# An antibody Fv on the acidic face of a Streptomyces ABM domain

The starting design was an antibody Fv modelled against a mostly helical, glutamate-rich surface of an ABM domain-containing protein from Streptomyces. All structures and binding effects described here were computed, and none was measured.

Target sequence: MSQMALCVRFTLRDGAGEEFDELVQEAVAAVLEHEPDTLVYACSEVEGAPNQRVFFELYADRAAFDEHGRQPHVRHFLSESKKYAEKTEIDHLRPYAGKFPSPPA

Starting design: VH: EVQLVQSGAEVKKPGASVKVSCKASGYTFTGFNIHWVRQAPGQGLEWIGGINPLLGTAKYRRKFQGRVTMTADTSTSTVYMELSSLRSEDTAVYYCTRRKFGVPFIFGAYWGQGTLVTVSS VL: DVQVTQSPSSLSASVGDRVTITCRSSQSSPPFLLNLRLSWYLHKPGKAPQLLIYGASNRASGVPDRFSGSGSGTDFTLTISSLQPEDFATYYCLQRYESSYTFGQGTKVEIK

This is the structural model for those sequences.
């Protein structure tokens, strides 16, 4: 089974970006600690669109993606972030080429 | 269980500096900001500042800007608050505090035990 | 800087009384954001402060039902429906605005 990726776009309630970003901080810390098979979990602001955030996510395989979805910290983030987001759009991606940074030491 | 354990009481002279530590345990240290709040005798509560240990960035109340420095050491899960150019009015109990999981910015779910700093001649 | 004003500065009450404390913020914002960023604390000498209410109206874990928060915009209220002996303390509201936090000056609730 090949790698799986997502591109997730959040459209935030006007002015709520700071609260959303603090929830992202707690989620990313838990991903770093508990998800060795989540290879990339990159959370970005969008230039020129202050009410948007884009997550790029890369998983070692389907099992890694499914395990990410079962994590309590992931379920909690999705539940709590709804208070600050108006819309969430998900593209499911099949990687076919790329260059990725090495994991941190 | 989440715990915040602070360093012990300090006695300082005016003009000196003090560095108070807050050691965190029972959670993923970089996932949550630590805030510092103090209360001087006979006074109300006062927010001093907060630090994001993931990024190492801090924000301070304007009146403390230039006298306070907050740092985090991820290898020991410890935050530090250093206050310089001490004055008698800096005599207070200093608390570190963290927010509840899932509730952005609202600190006070967890508190350190407090550190008394006494500034006297 | 945001200014946060509590009223009254102190009050005397008896066990069983209904107590109301108000908090006014000098900043104007959409009510959604101000509500998210307003909290209430209880503080007794020699103890760490205790979070009572967050997001203007949500009780923190373990806080009894007699405590409630309300309000929107710049005006917020903490209500204790039936004051108990352990409720004699100083109460603070806290307003977050941008990257800064401002406590109200406090309201001391004393036994009559």
């Amino acid at each position: 089974m090949s790698q799986m990726a997502l591109c997730v776009r959040f459209t935030l309630r006007d002015g709520a970006g700071e609260e959303f970003d603090e929830l992202v901080q707690e989620a990313v810390a838990a991903v770093l600690e508990h998800e060795p098979d989540t290879l990339v979990y990159a959370c970005s602001e969008v230039e020129g669109a202050p009410n948007q955030r884009v997550f790029f996510e890369l998983y070692a395989d389907r099992a890694a993606f499914d395990e990410h979805g079962r994590q309590p910290h992931v379920r909690h983030f999705l539940s709590e972030s709804k208070k600050y987001a108006e819309k969430t759009e998900i593209d499911h991606l099949r990687p076919y080429a790329g260059k990725f940074p090495s994991p941190p030491a | 269980e989440v715990q915040l354990v602070q360093s012990g009481a300090e006695v300082k002279k005016p003009g000196a500096s003090v560095k108070v530590s807050c050691k965190a345990s029972g959670y993923t240290f970089t996932g949550f900001n630590i805030h510092w709040v103090r209360q001087a005798p006979g006074q109300g509560l006062e927010w001093i500042g907060g630090i994001n240990p993931l990024l190492g960035t801090a924000k301070y109340r304007r009146k403390f800007q230039g006298r306070v420095t907050m740092t985090a050491d991820t290898s020991t899960s410890t935050v530090y608050m250093e206050l310089s150019s001490l004055r008698s009015e800096d005599t207070a109990v200093y608390y570190c505090t963290r927010r509840k999981f899932g509730v952005p910015f609202i600190f006070g779910a967890y508190w350190g035990q407090g550190t008394l700093v006494t500034v006297s001649s | 800087d945001v200014q946060v004003t509590q009223s009254p500065s102190s009050l005397s009450a008896s066990v069983g009384d209904r107590v109301t404390i108000t908090c006014r913020s000098s900043q104007s914002s959409p009510p959604f954001l101000l509500n998210l960023r307003l909290s209430w604390y209880l503080h007794k000498p020699g103890k760490a402060p205790q979070l009572l209410i967050y997001g203007a109206s949500n009780r923190a874990s373990g806080v009894p039902d007699r405590f409630s928060g309300s309000g929107s915009g710049t005006d917020f209220t903490l209500t204790i429906s039936s004051l108990q002996p352990e409720d004699f303390a100083t109460y603070y509201c806290l307003q977050r605005y941008e990257s800064s936090y401002t406590f109200g000056q406090g309201t001391k609730v004393e036994i009559k």

Numbering is sequential along each chain and follows no antibody scheme. Binder residues are marked HC (heavy chain) or LC (light chain), and all other residues belong to the target.

CDR-H3 sat at the centre of the site. HC Arg99 formed salt bridges with target Glu22 and Glu26, HC Phe101 lay against Glu26 and His76, and HC Pro104 nestled among Glu19, Leu23 and Tyr84. To one side, HC Asn33 and HC Asn52 hydrogen-bonded to target Gln25, while HC Thr28 reached Ala29 and Glu33. To the other, LC Arg37 paired with target Glu19, LC Arg96 paired with Glu18 and Glu19, and LC Phe32 rested on Arg13.

Each mutant was made from, and compared with, the best design up to that point, called the parent sequence.

## The CDR3 loops

LC E98D left predicted binding about the same, and the parent sequence was retained. This CDR-L3 glutamate had only grazed target Glu18, and the shorter aspartate made no lasting contact. With the charge preserved and so little contact at stake, there was probably little to gain or lose.

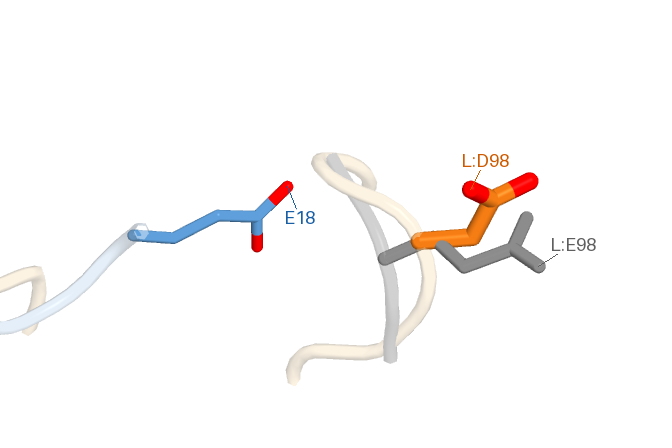
LC E98D beside target Glu18, with the old side chain in gray, the new one in orange and the target in blue. Only one of the repeated predictions is pictured each time, with dashes for its possible hydrogen bonds; a bond that most other predictions lack is treated as absent in the text.

The HC P104R mutant ranked far worse. The proline had fitted against target Glu19, Leu23 and Tyr84, whereas the arginine mutant could not be placed reliably on the target. A positive charge may look attractive beside so many glutamates, but this partly nonpolar spot seemed to call for a compact side chain. Proline also restricts the backbone, which may have helped shape CDR-H3.

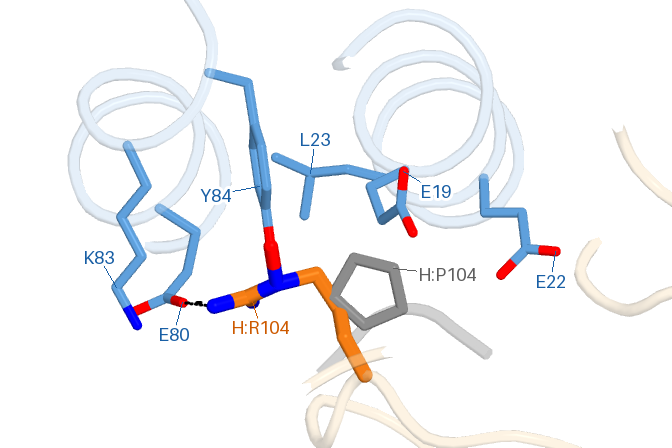
HC P104R with target Glu19, Glu22, Leu23 and Tyr84 among the surrounding residues.

With HC F101Y, predicted binding was stronger, and this mutant became the parent sequence. Tyrosine lay against target Glu26 and His76 just as phenylalanine had, while LC Arg37 lost its hydrogen bond to the backbone of target Gly15. A hydroxyl group may suit these polar surroundings, but no new contact accounted for the gain.

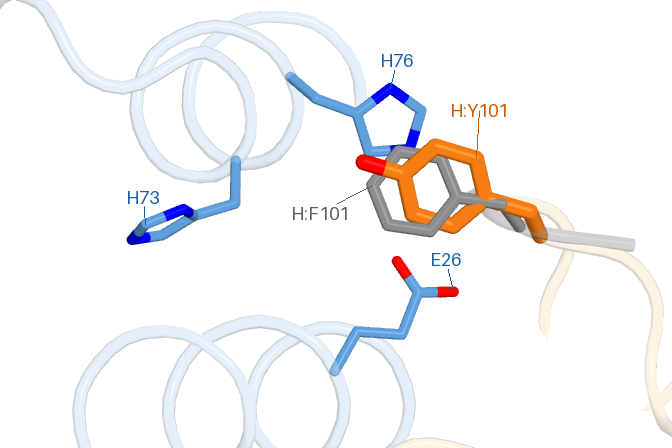
HC F101Y near target Glu26, His73 and His76.

## The CDR1 loops and their neighbours

The double mutant LC L34R/Y97G ranked better, and both changes were carried forward. Neither position, in CDR-L1 and CDR-L3 respectively, touched the target consistently before or after. Elsewhere, HC Lys59 gained a salt bridge to target Glu18, and LC Leu33 exchanged its contact with Gly15 for one with Tyr84. Added positive charge near an acidic target, or a resettling of the loops, could have contributed, but neither change was tested alone.

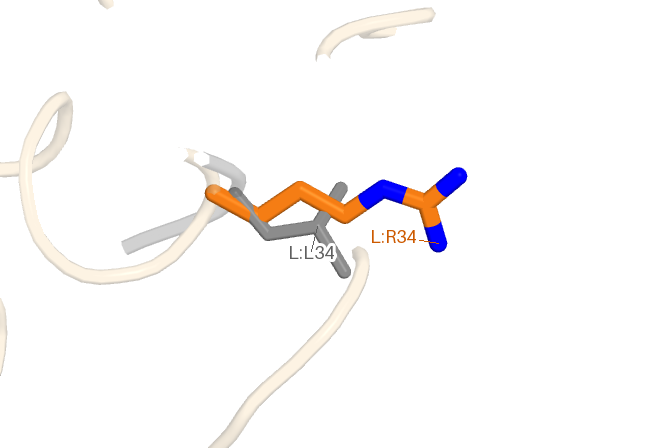
LC L34R, with no target residue near enough to be shown.

HC F32Y was expected to hurt binding and was not kept. The CDR-H1 ring stayed against target Glu26 and even added a hydrogen bond to it. However, packing was lost between HC Thr28 and target Glu33, HC Leu54 and target Val28, and LC Leu33 and target Glu19. LC Glu98 also came close to the similarly charged Glu18 of the target. These scattered costs apparently outweighed the new bond.

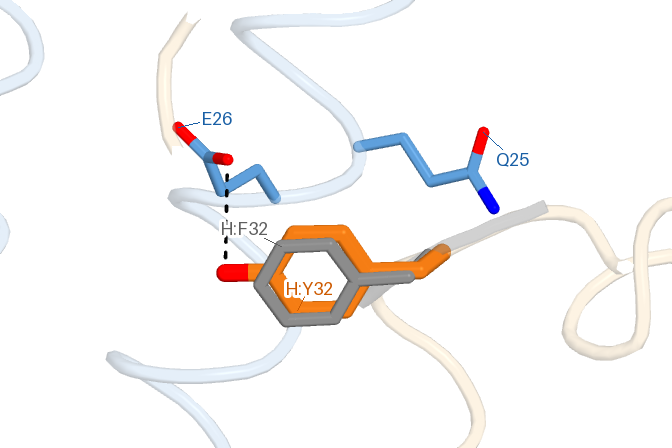
HC F32Y alongside target Gln25 and Glu26.

HC G31A/LC F32E was a far poorer predicted binder. The glycine had lightly brushed target Gln25, Glu26 and Ala29, and alanine now pressed against Glu26. In CDR-L1, the phenylalanine had covered target Arg13 and Ala16, whereas glutamate found no stable partner. Losing that aromatic surface and crowding CDR-H1 were both plausible costs, which this mutant could not separate.

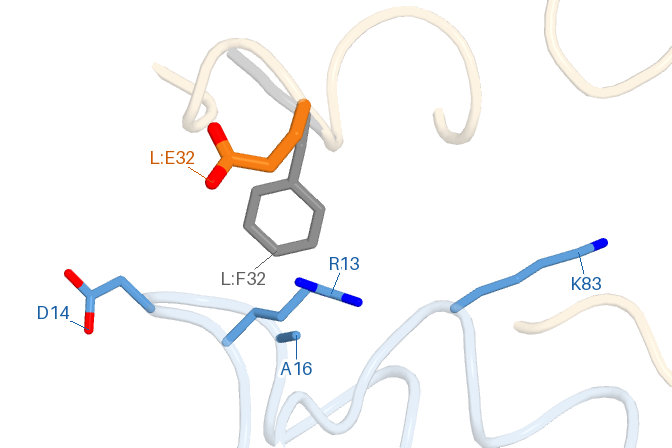
LC F32E with target Arg13, Asp14, Ala16 and Lys83.

The predicted effect of HC N33E was negative. Asparagine had hydrogen-bonded to target Glu22 and Gln25, but glutamate held on to neither, and the antibody shifted on the target. In the new pose HC Lys100 gained a salt bridge to target Glu26, while HC Thr28 lost its hold on Ala29 and Glu33. Replacing a hydrogen-bond donor with a carboxylate so near target Glu22 probably introduced repulsion.

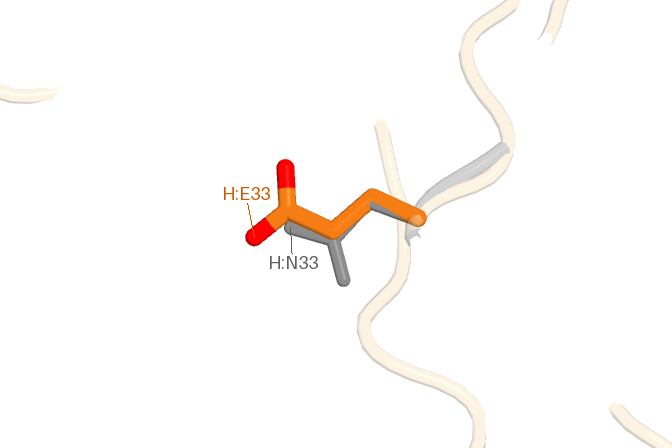
HC N33E, with the old binder overlaid on the new pose and no target residue near enough to be shown.

HC G31N/P104H ranked far below the parent sequence. The asparagine leaned on target Ala29, while HC Thr28 lost its packing there and the backbone of HC Thr30 lost its hydrogen bond to Gln25. The histidine kept none of the proline's contacts with target Glu19, Leu23 and Tyr84. New polar contacts from the light chain did not make up the difference. Both heavy-chain loops were disturbed, so either change could have been responsible.

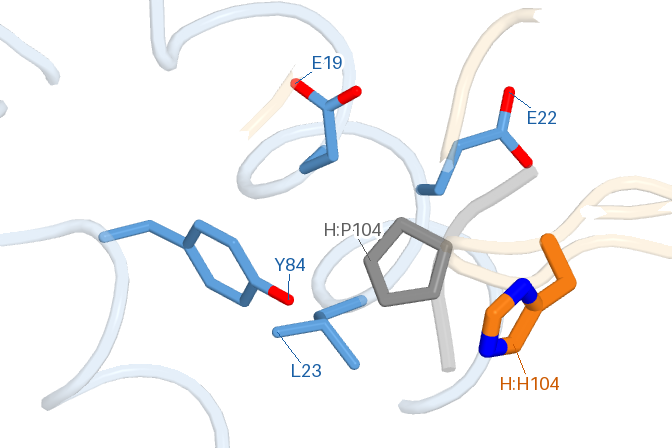
HC P104H with target Glu19, Glu22, Leu23 and Tyr84.

Predicted binding was weaker for HC N52D, in CDR-H2. Aspartate preserved the hydrogen bond to target Gln25 but no longer packed against it, and nearby HC Leu54 came away from Gln25 and Val28. Since asparagine and aspartate are nearly the same size, the added negative charge was a likely cause on this acidic surface.

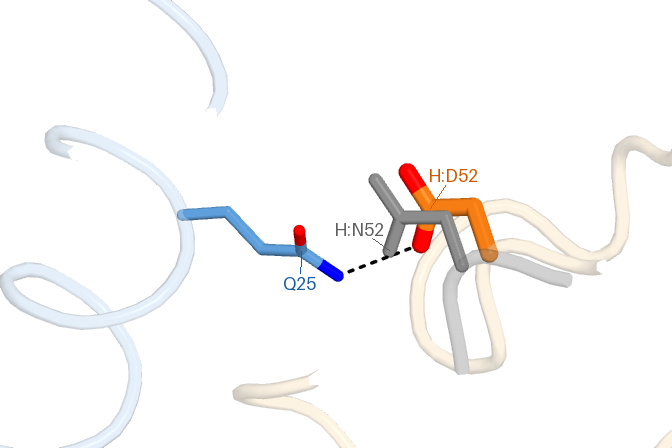
HC N52D next to target Gln25.

## Around target His76 and Tyr84

HC Y101N ranked worse. The tyrosine ring had spanned target Glu26 and His76, which the smaller asparagine could only just reach, and HC Arg99 lost its packing against Glu22. Polarity alone seemed a poor substitute for the breadth of an aromatic ring.

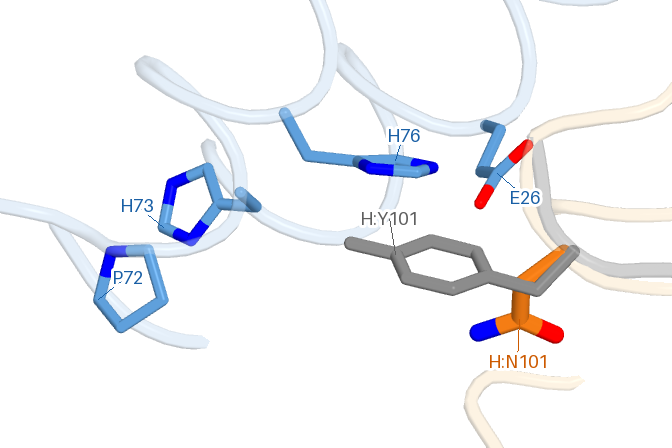
HC Y101N facing target Glu26, Pro72, His73 and His76.

LC L36I gave a poorer predicted binder. This CDR-L1 leucine had rested against target Tyr84, whereas isoleucine merely skimmed it. The two side chains are isomers, but isoleucine branches closer to the backbone, which probably put less of its bulk within reach of the ring.

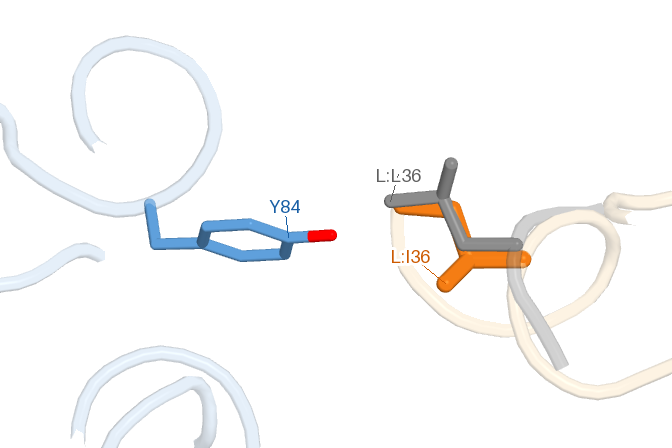
LC L36I beside target Tyr84.

The reversion HC Y101F had a negative predicted effect, so tyrosine stayed. Phenylalanine still lay against target Glu26 and His76, although HC Thr28 lost packing with Glu33 and HC Leu54 with Val28. The local contacts again offered no explanation, but the preference for tyrosine had now appeared in both directions and in different sequence backgrounds.

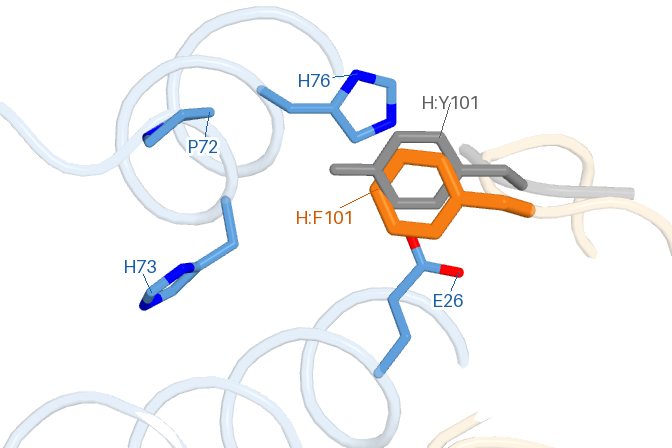
HC Y101F with target Glu26, Pro72, His73 and His76.

## The target's Arg13 loop and the adjoining helix

Predicted binding was much weaker for LC P30D/F32E. The proline had made glancing contact with target Asp14 and Gly15, which aspartate did not maintain. The glutamate formed a salt bridge with target Arg13, but gave up the phenylalanine's packing on Arg13 and Ala16. An exposed salt bridge often yields little because water competes for both charges, and extra acids near target Asp14 may have been unfavorable. The share of each change remained unknown.

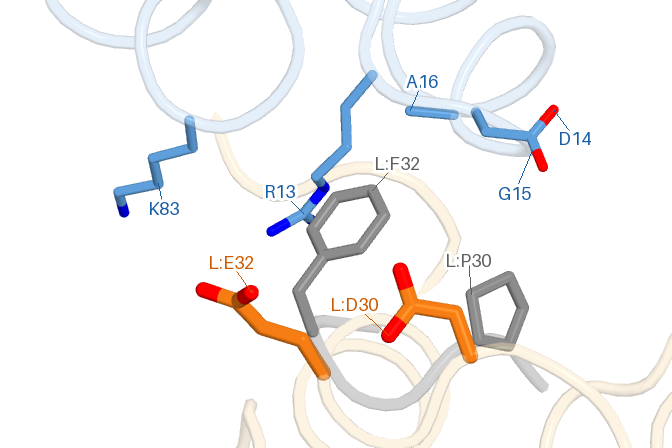
LC P30D/F32E near target Arg13, Asp14, Gly15 and Ala16.

HC G31Y ranked far worse. Where glycine had scarcely met the helix, tyrosine packed against target Ala29 and Ala30 and hydrogen-bonded to Glu33. Its neighbours, however, lost contacts: HC Thr28 with target Ala29, and HC Phe32 with target Glu26. The large ring seemed to make its own contacts at the expense of the rest of CDR-H1.

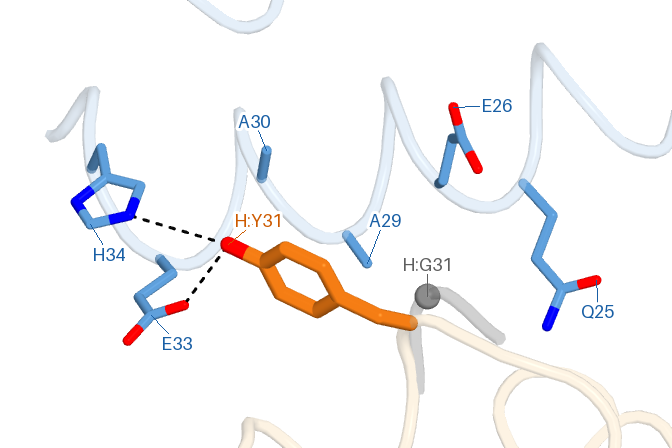
HC G31Y with target Gln25, Glu26, Ala29, Ala30 and Glu33.

HC G31I was expected to hurt binding severely. Isoleucine settled on target Ala29, the same contacts of HC Thr28 and HC Phe32 disappeared, and HC Leu54 parted from target Gln25. Aromatic and aliphatic replacements had thus fared alike, as had the double mutants carrying alanine or asparagine here. Glycine probably let the loop approach the helix closely, or allowed a backbone shape that other residues resist.

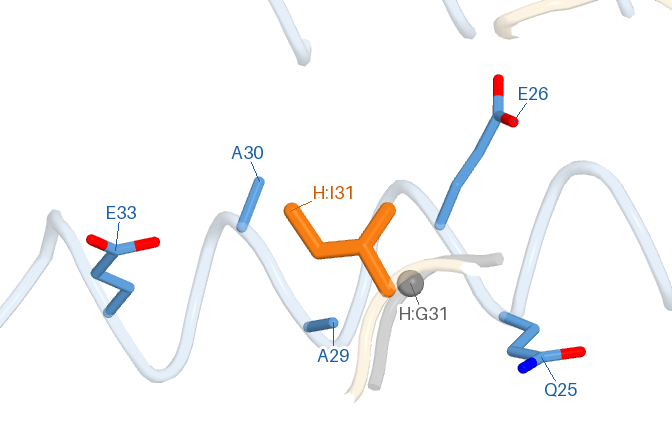
HC G31I alongside target Gln25, Glu26, Ala29, Ala30 and Glu33.

HC V103N was a better predicted binder and became the parent sequence. The position itself had little contact, with valine grazing target Leu23 and asparagine grazing Glu26. Around it, HC Phe105 traded packing on target Glu18 for Tyr84, LC Arg96 gained packing on Glu19, and LC Arg37 recovered its hydrogen bond to the Gly15 backbone. Meanwhile, HC Asn33 lost its bond to target Glu22, and HC Lys59 its salt bridge to Glu18. The benefit was probably indirect, arising from how CDR-H3 and its neighbours settled.

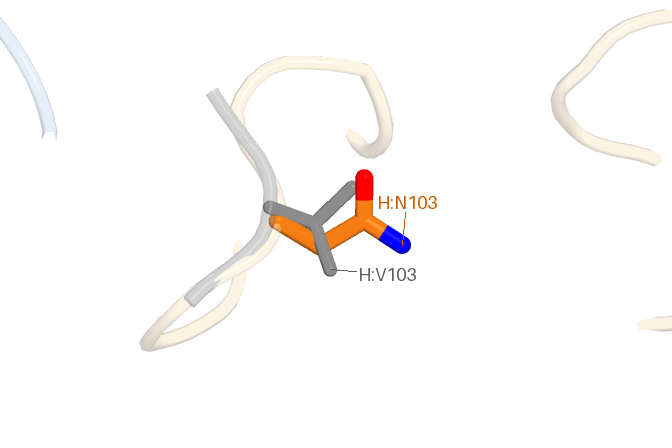
HC V103N, with no target residue close enough to appear.

HC N33P ranked about level with the parent sequence and was not carried forward. The asparagine's hydrogen bond to target Gln25 gave way to a faint contact from proline. That bond therefore seemed dispensable in this background, suggesting that the earlier glutamate had suffered at least partly from its charge.

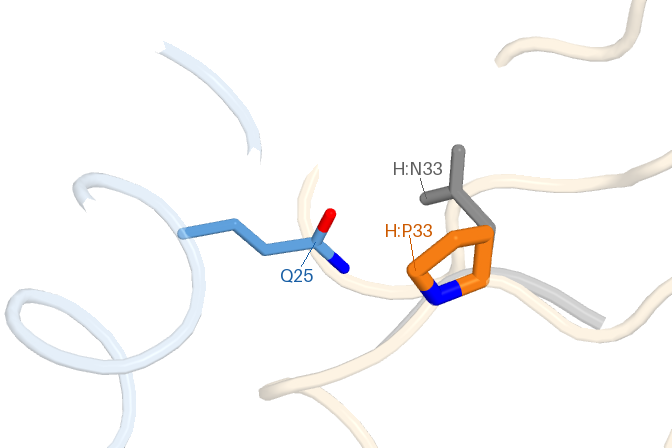
HC N33P next to target Gln25.

## The interface as a whole

The best design combined HC F101Y/V103N with LC L34R/Y97G. It ranked far better than the starting design, and its interface was predicted with confidence.

Final design: VH: EVQLVQSGAEVKKPGASVKVSCKASGYTFTGFNIHWVRQAPGQGLEWIGGINPLLGTAKYRRKFQGRVTMTADTSTSTVYMELSSLRSEDTAVYYCTRRKYGNPFIFGAYWGQGTLVTVSS VL: DVQVTQSPSSLSASVGDRVTITCRSSQSSPPFLRNLRLSWYLHKPGKAPQLLIYGASNRASGVPDRFSGSGSGTDFTLTISSLQPEDFATYYCLQRGESSYTFGQGTKVEIK

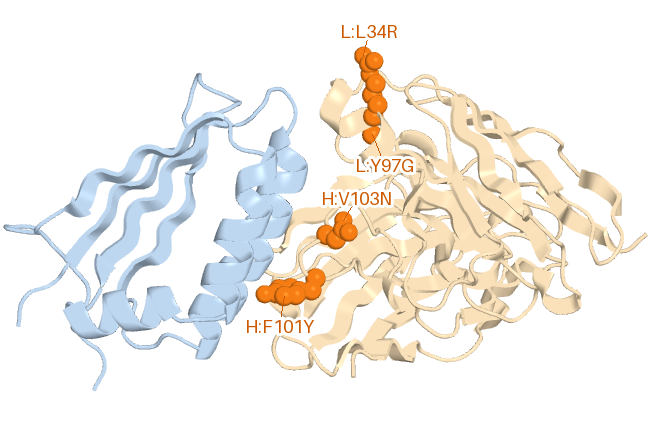
The whole final complex, with the target in pale blue, the binder in pale orange and the side chains that differ from the start as orange spheres.

The predictions favored a binder that met the target's glutamates with positive charge. In the best design, HC Arg99, LC Arg37 and LC Arg96 together engaged target Glu18, Glu19, Glu22 and Glu26, although these arginines were never varied. Around them, the preferred residues were a compact proline at HC 104, an aromatic ring at HC 101 with tyrosine ahead of phenylalanine, and glycine followed by phenylalanine at HC 31 and HC 32. Asparagine outranked valine at HC 103, leucine outranked isoleucine at LC 36, and neutral residues suited HC 33 and HC 52 beside target Gln25. Support for LC Phe32, LC Arg34 and LC Gly97 came only from double mutants.

The predictions argued against adding acids opposite this acidic face, putting bulk at HC 31 or HC 104, and trading aromatic packing for a small or charged side chain. They also favored judging each change across the whole interface, since several mutants gained a hydrogen bond or salt bridge, lost packing and ranked worse.